# Mutating a nanobody against a cytoplasmic protein

The target is a cytoplasmic protein, possibly a single domain of it: MQTFLPYADFEKTAKCLDWRRLGNQRVEAMLIIKNLEGERDSWYHHPAVQMWRGYIDALKLYFNVISKEWEHRGFEHNLGYYDVDSEQMEFPPWLGDELFHKSHKSNLLRKDPDFYSQYGWDVPADLDYVWPIEQNR

The starting nanobody, numbered sequentially along its chain: EVQLVESGGGLVQPGGSLRLSCTASGMVSNIKSMGWYRQAPGNQRELAATITSGGTTYYADSVKGRFTISRDKNTVYLQMNSLKPEDTAVYYCYLLIKYAPRTLIAWWGQGTQVTVSS

A model of the two together, with the target as the first chain:
Amino acid sequence: MQTFLPYADFEKTAKCLDWRRLGNQRVEAMLIIKNLEGERDSWYHHPAVQMWRGYIDALKLYFNVISKEWEHRGFEHNLGYYDVDSEQMEFPPWLGDELFHKSHKSNLLRKDPDFYSQYGWDVPADLDYVWPIEQNR
Amino acid sequence: EVQLVESGGGLVQPGGSLRLSCTASGMVSNIKSMGWYRQAPGNQRELAATITSGGTTYYADSVKGRFTISRDKNTVYLQMNSLKPEDTAVYYCYLLIKYAPRTLIAWWGQGTQVTVSS
């Protein structure tokens, strides 16, 4: 379970993902949102849930941006959209952190090297995932 | 879970000094590095200094020569000398641990305010 972020910019991220990652990110982002809202608690301690704790509106924006790109590519989207105010939104402090975003690029290169090599990312394909967690969040 | 307890922030005049400390406790096996990030108002949180488990240090260019990072077991220190108004920020303790295969967890503390004002 992951919210892929090779870039801090959500639109740039959505446009660069292969179709399998893009499609799956809609579902995975929605499940993290449901966990944060208390509709599910099976992943309460999972780093993917913990890193977005306190930033649920930013994650809802991520979901919307991913879903818009999915539809733009001609795929059906039946999971809806969230109503968010992006002008008043607080973004996670790990968004833009070089170590974090490099770890995501590395993992995408490892998952599908033929597809992701096109972006010329200067990162090795064997980096560990970085999961940023704020204490008491 | 991990607990980070930070101390040492405050108000100081330009040219002054402060010493930050942070103690990590809980499930803190396999520490890869400890350090400090900082965030000034209206800015993105940025790396200030880190120290690896092997003792290798890194400093942002903006603090190099003025700040000294050190570590004793699970406690990291940041000696901040020759402080400038542009060093005003919230300073966050940082802990990077290898939690599992291919999994690093980066923990940030709650932060301690440093204000450099004449």

All structures and outcomes here come from computational prediction, with nothing measured in a lab.

## 1. Arg102 to His

Mutating Arg102 to His in the binder's CDR3 gives a predicted loss. Arg102 lies against the target's Arg110 despite their like charges. His keeps the backbone hydrogen bond to target Tyr129 and removes the charge clash, but gives up the packing, which may matter more.

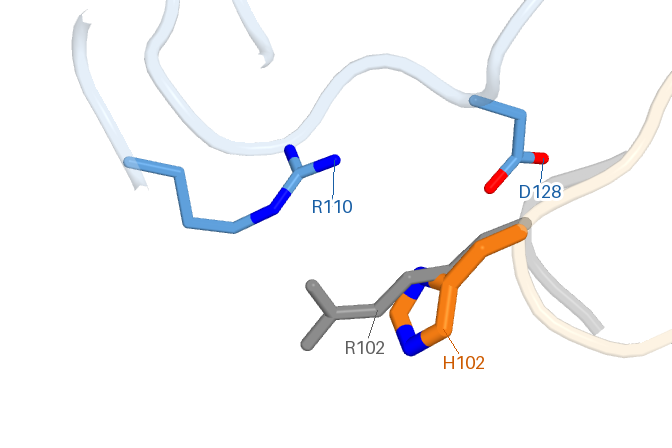
Arg102 (gray) to His (orange), with target Arg110 and Asp128 in blue. Each close-up shows one of several predicted models, with close polar atoms joined by dashes; a bond that most other predictions lack is treated as absent in the text.

## 2. Leu104 to Tyr

With Leu104 to Tyr, also in CDR3, predicted affinity is much lower. The parent's Leu rests on target Asp128 and Val130, while its backbone hydrogen-bonds to Tyr129 and Trp131 in a target strand. Tyr yields no reliable binding pose, perhaps because its ring crowds that pairing.

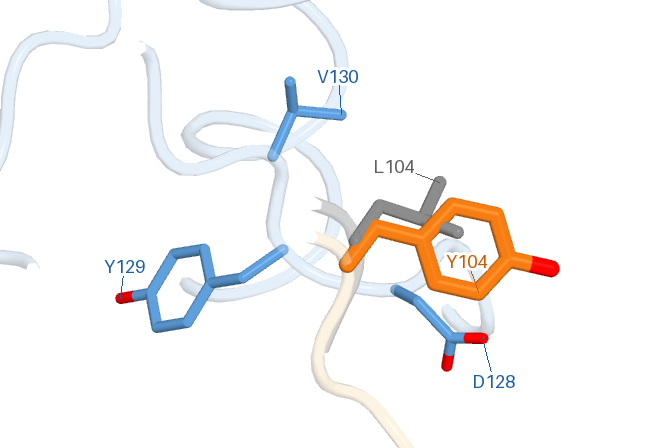
Leu104 to Tyr, beside target Asp128, Tyr129 and Val130.

## 3. Leu104 to Gln

Leu104 to Gln is predicted to bind far worse. Again the model cannot place the binder with confidence. Gln is close to Leu in size, so bulk alone is an unlikely cause; a polar amide may be a poor partner for the target's hydrophobic Val130.

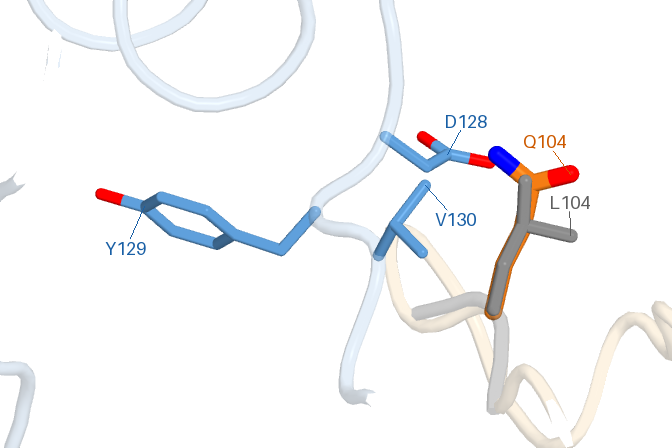
Leu104 to Gln, with target Asp128, Tyr129 and Val130.

## 4. Leu104 to Trp

Changing Leu104 to Trp makes the modelled interaction much weaker. No dependable complex emerges to inspect. Trp offers plenty of hydrophobic surface, but there is probably too little room for it where the two backbones meet.

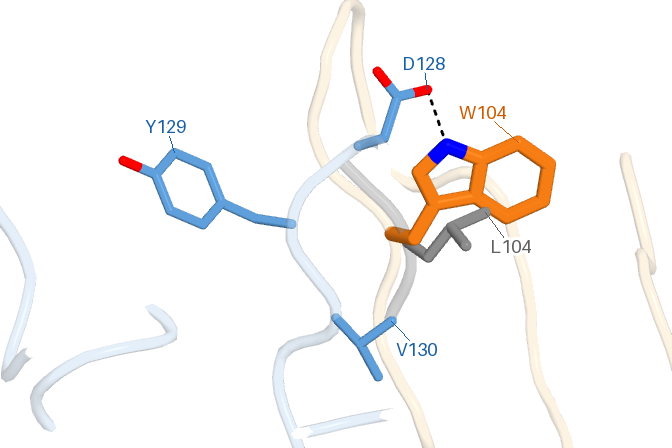
Leu104 to Trp, near target Asp128, Tyr129 and Val130.

## 5. Leu104 to Ala

Leu104 to Ala brings a predicted gain, and this design becomes the parent. Ala gives up Leu's side-chain contacts but keeps both backbone bonds. Elsewhere, binder Lys32 gains a salt bridge to target Asp128, binder Lys98 packs against that same Asp, and binder Tyr99 meets target Pro47. Binder Gln44 loses a hydrogen bond to target Gly96. The smaller side chain plausibly lets the surrounding loops settle closer.

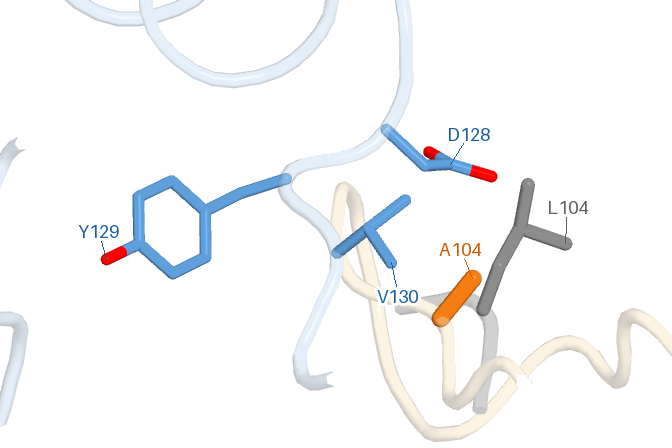
Leu104 to Ala, alongside target Asp128, Tyr129 and Val130.

## 6. Tyr99 to Val

Tyr99 to Val, in CDR3, is computed to be strongly unfavorable. The parent's ring lies against target Pro47 and Trp131, whereas Val makes no lasting contact. Binder Thr103 also leaves Trp131 and Ile105 leaves Pro47, though Arg102 adds a backbone hydrogen bond to target Asp128. Val seems too short to hold this cluster together.

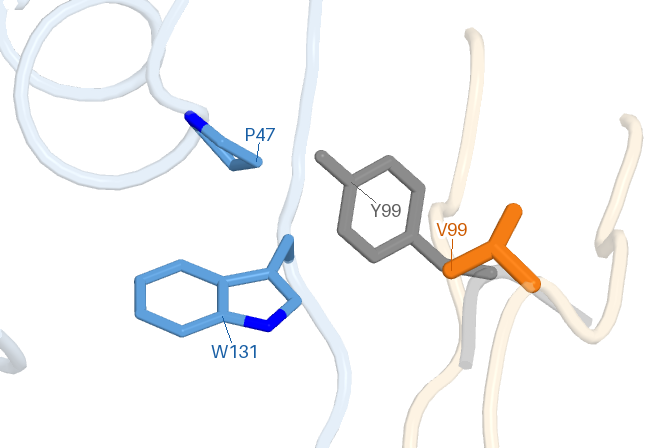
Tyr99 to Val, with target Pro47 and Trp131.

## 7. Arg102 to His

On the Ala104 parent, Arg102 to His raises predicted affinity, and it is carried forward. This time His keeps the packing against target Arg110 as well as the backbone bond to Tyr129. Being mostly neutral, it likely preserves the contact without the repulsion. The contrast with design 1 shows that a mutation's effect can depend on its neighbors.

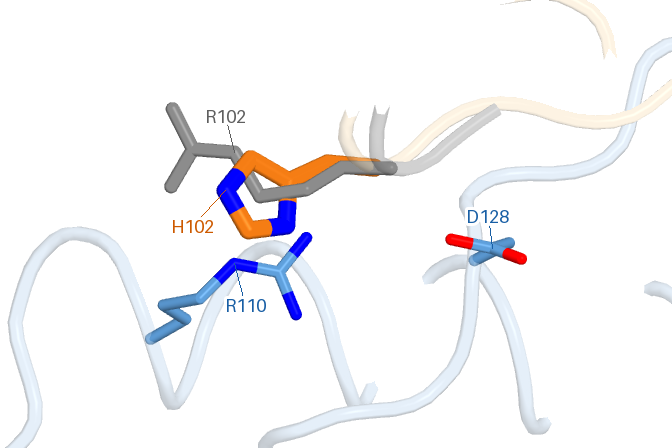
Arg102 to His in the Ala104 design, with target Arg110 and Asp128.

## 8. Lys32 to Asn

In CDR1, Lys32 to Asn causes a large predicted loss. Lys forms a salt bridge with target Asp128, and with the shorter, uncharged Asn the model finds no convincing pose. That suggests the charge pair is an important anchor.

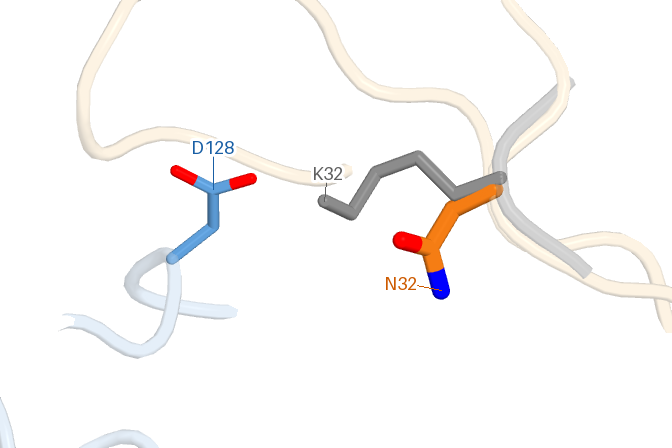
Lys32 to Asn, overlaid on the parent's pose beside target Asp128.

## 9. Tyr99 to Lys

The Tyr99 to Lys design is predicted to bind much worse. Lys holds neither target Pro47 nor Trp131. Binder Thr103 comes off Trp131 and binder Leu47 off target Leu99, despite new contacts from His102 to Asp128 and Ile105 to Trp131. Since both short Val and long Lys lose the patch, a flat ring is probably what suits it.

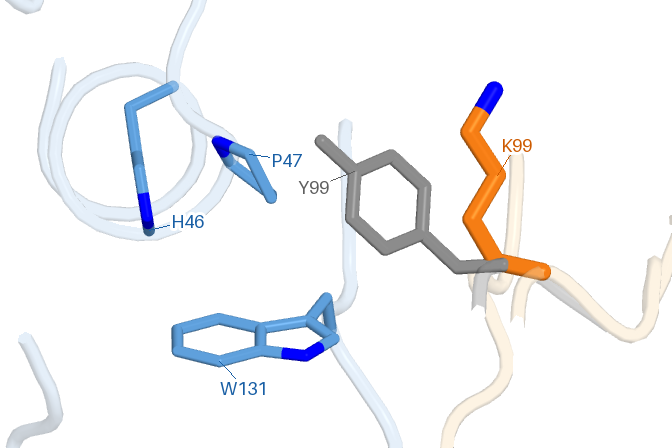
Tyr99 to Lys, near target His46, Pro47 and Trp131.

## 10. Thr103 to Phe

The modelled interaction gets far weaker with Thr103 to Phe in CDR3. Both residues touch target Trp131, but with Phe the binder's Tyr99 loses Pro47 and Trp131, and the Lys32 salt bridge disappears. The added ring apparently displaces more useful contacts.

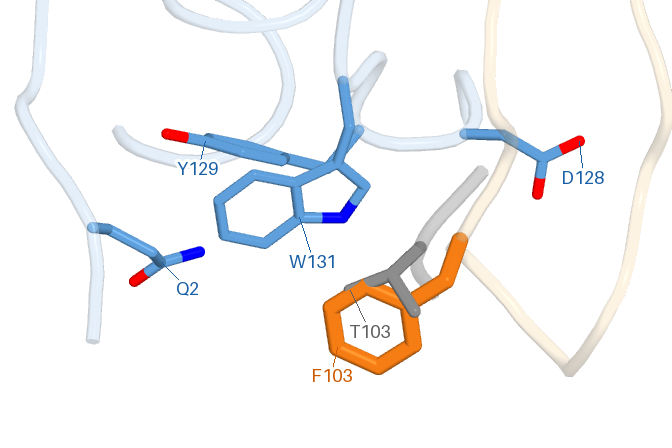
Thr103 to Phe, among target Gln2, Asp128, Tyr129 and Trp131.

## 11. Ala106 to Ser

Ala106 to Ser, in CDR3, leaves predicted affinity essentially unchanged, so the parent keeps Ala. Either residue makes backbone hydrogen bonds to target Trp131 and Ile133. Binder Leu96 now packs against target Val130, without evident benefit. A small hydroxyl appears to be tolerated.

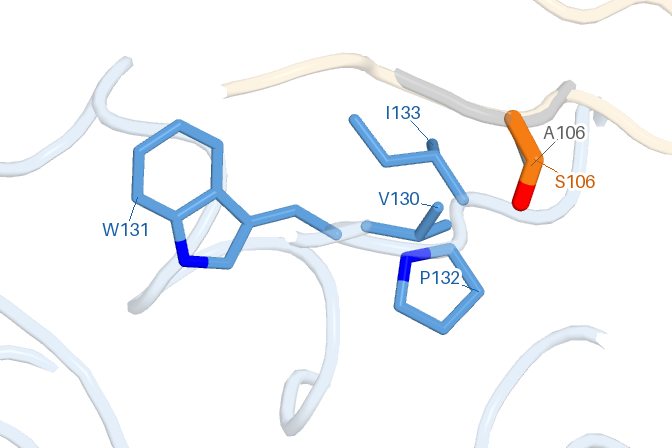
Ala106 to Ser, along target Val130, Trp131, Pro132 and Ile133.

## 12. Ala104 to Thr

For Ala104 to Thr, the result is a steep predicted loss. Ala pairs with the backbone of target Tyr129 and Trp131, while Thr gives no trustworthy pose. Thr is smaller than the tolerated Leu, so its polarity or its branching next to the backbone may be the problem.

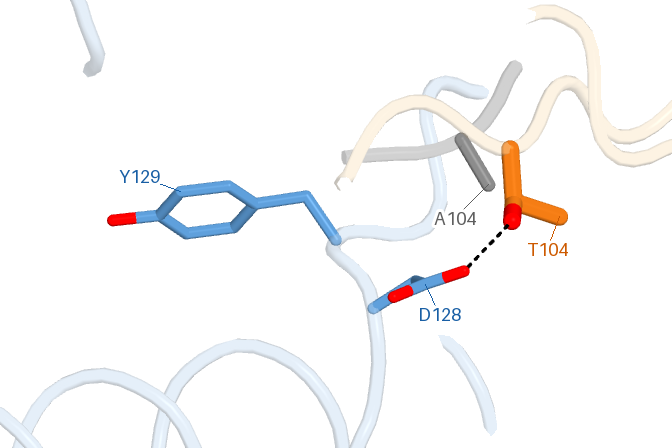
Ala104 to Thr, with target Asp128 and Tyr129.

## 13. Leu96 to Phe

Leu96 to Phe, in CDR3, is computed to be highly unfavorable. Leu only grazes target Val130, and Phe makes fuller contact. However, binder Tyr99 loses target Pro47 and Trp131, and binder Leu47 loses target Leu99. Making room for the ring may shift the binder off those partners.

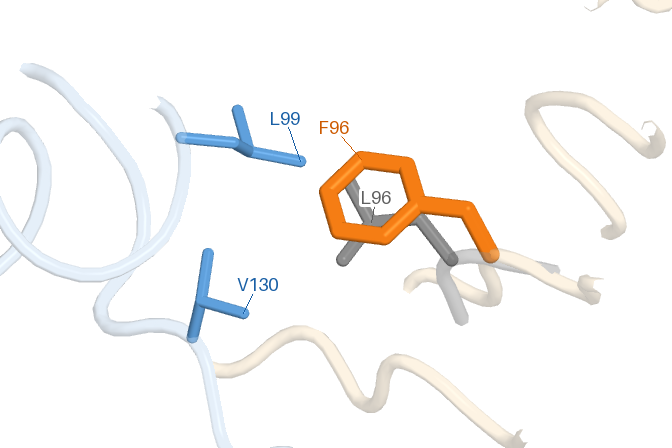
Leu96 to Phe, beside target Leu99 and Val130.

## 14. Ile105 to Leu

Predicted affinity is lower with Ile105 to Leu in CDR3. Leu retains Ile's contacts with target Pro47 and Ile133 and adds Trp131, while the framework's Trp108 loses target Trp94. The contacts do not clearly explain the outcome, though Ile's greater preference for strand geometry could contribute.

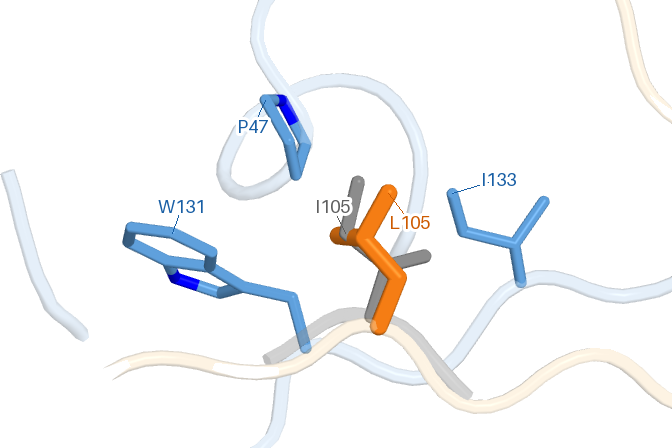
Ile105 to Leu, with target Pro47, Trp131 and Ile133.

## 15. Ile105 to Gln

Mutating Ile105 to Gln weakens the modelled interaction sharply. Gln still touches target Ile133 but not Pro47. Binder Leu47 also parts from target Leu99, and His102 from target Arg110. Given Leu's smaller penalty, this spot seems to need a hydrophobic side chain first and the shape of Ile second.

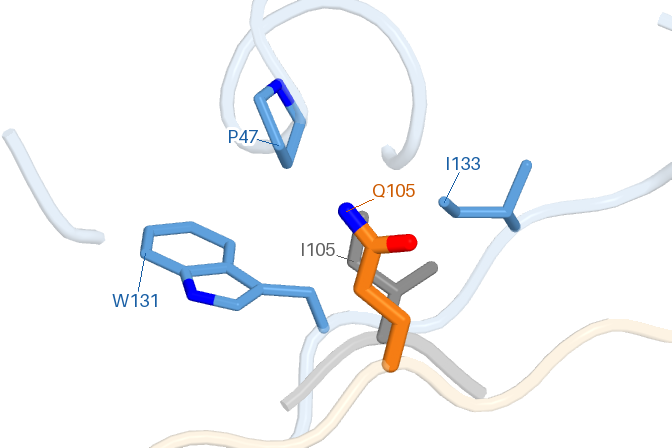
Ile105 to Gln, near target Pro47, Trp131 and Ile133.

## 16. Ala106 to Val

With Ala106 to Val, the binder is predicted to bind far worse. Its placement becomes too uncertain to read contacts from. Since Ala and Ser both fit, Val's branched side chain probably obstructs the backbone pairing with target Trp131 and Ile133.

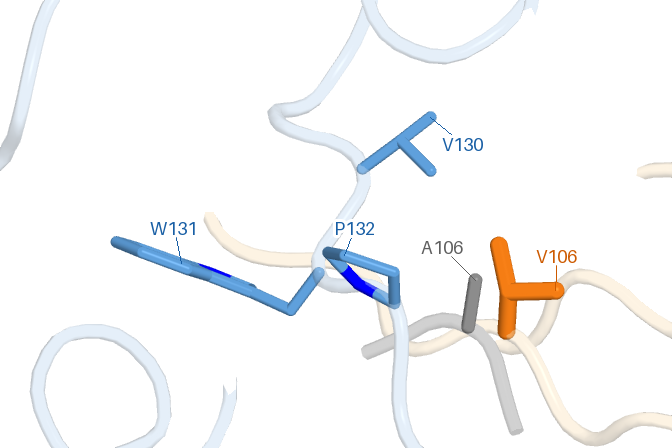
Ala106 to Val, alongside target Val130, Trp131 and Pro132.

## The best design overall

Design 7, carrying Leu104 to Ala and Arg102 to His, has a confidently modelled interface and is predicted to bind far better than the start.

Its sequence: EVQLVESGGGLVQPGGSLRLSCTASGMVSNIKSMGWYRQAPGNQRELAATITSGGTTYYADSVKGRFTISRDKNTVYLQMNSLKPEDTAVYYCYLLIKYAPHTAIAWWGQGTQVTVSS

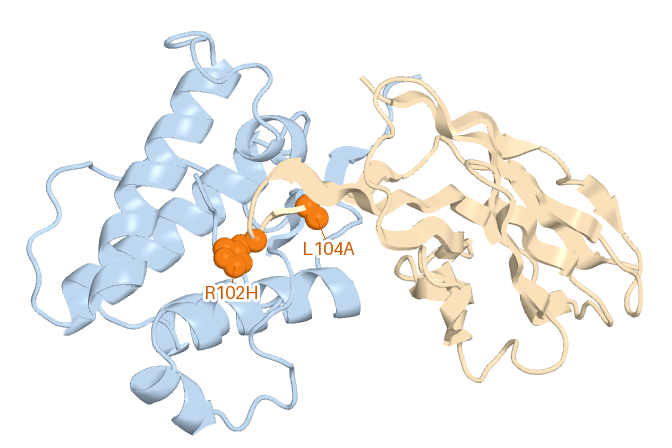
The final complex, target in pale blue and binder in pale orange, with the mutated side chains as orange spheres.

## What the predictions favor

The core is backbone pairing: binder residues 102, 104, 106 and 108 run along target Tyr129, Trp131, Ile133 and Gln135. The predictions favor small side chains in the middle, with Ala at 104 and Ala or Ser at 106. His is preferred at 102, against target Arg110, once Ala104 is present.

Around that core, they favor binder Tyr99 on target Pro47 and Trp131, a compact Thr103 on Trp131, and hydrophobic Ile105 on Pro47 and Ile133. Target Asp128 takes positive partners, Lys32 and the unvaried Lys98. Framework contacts, including Tyr37 with target Asp97 and Trp108 with target Trp94, complete the interface but are not tested by mutation.

The predictions argue against aromatic or polar residues at 104, Val at 106, Phe at 96 or 103, Gln or Leu at 105, and removing Tyr99's ring or Lys32's charge. Extra local contact is not favored when it costs the binder these anchors.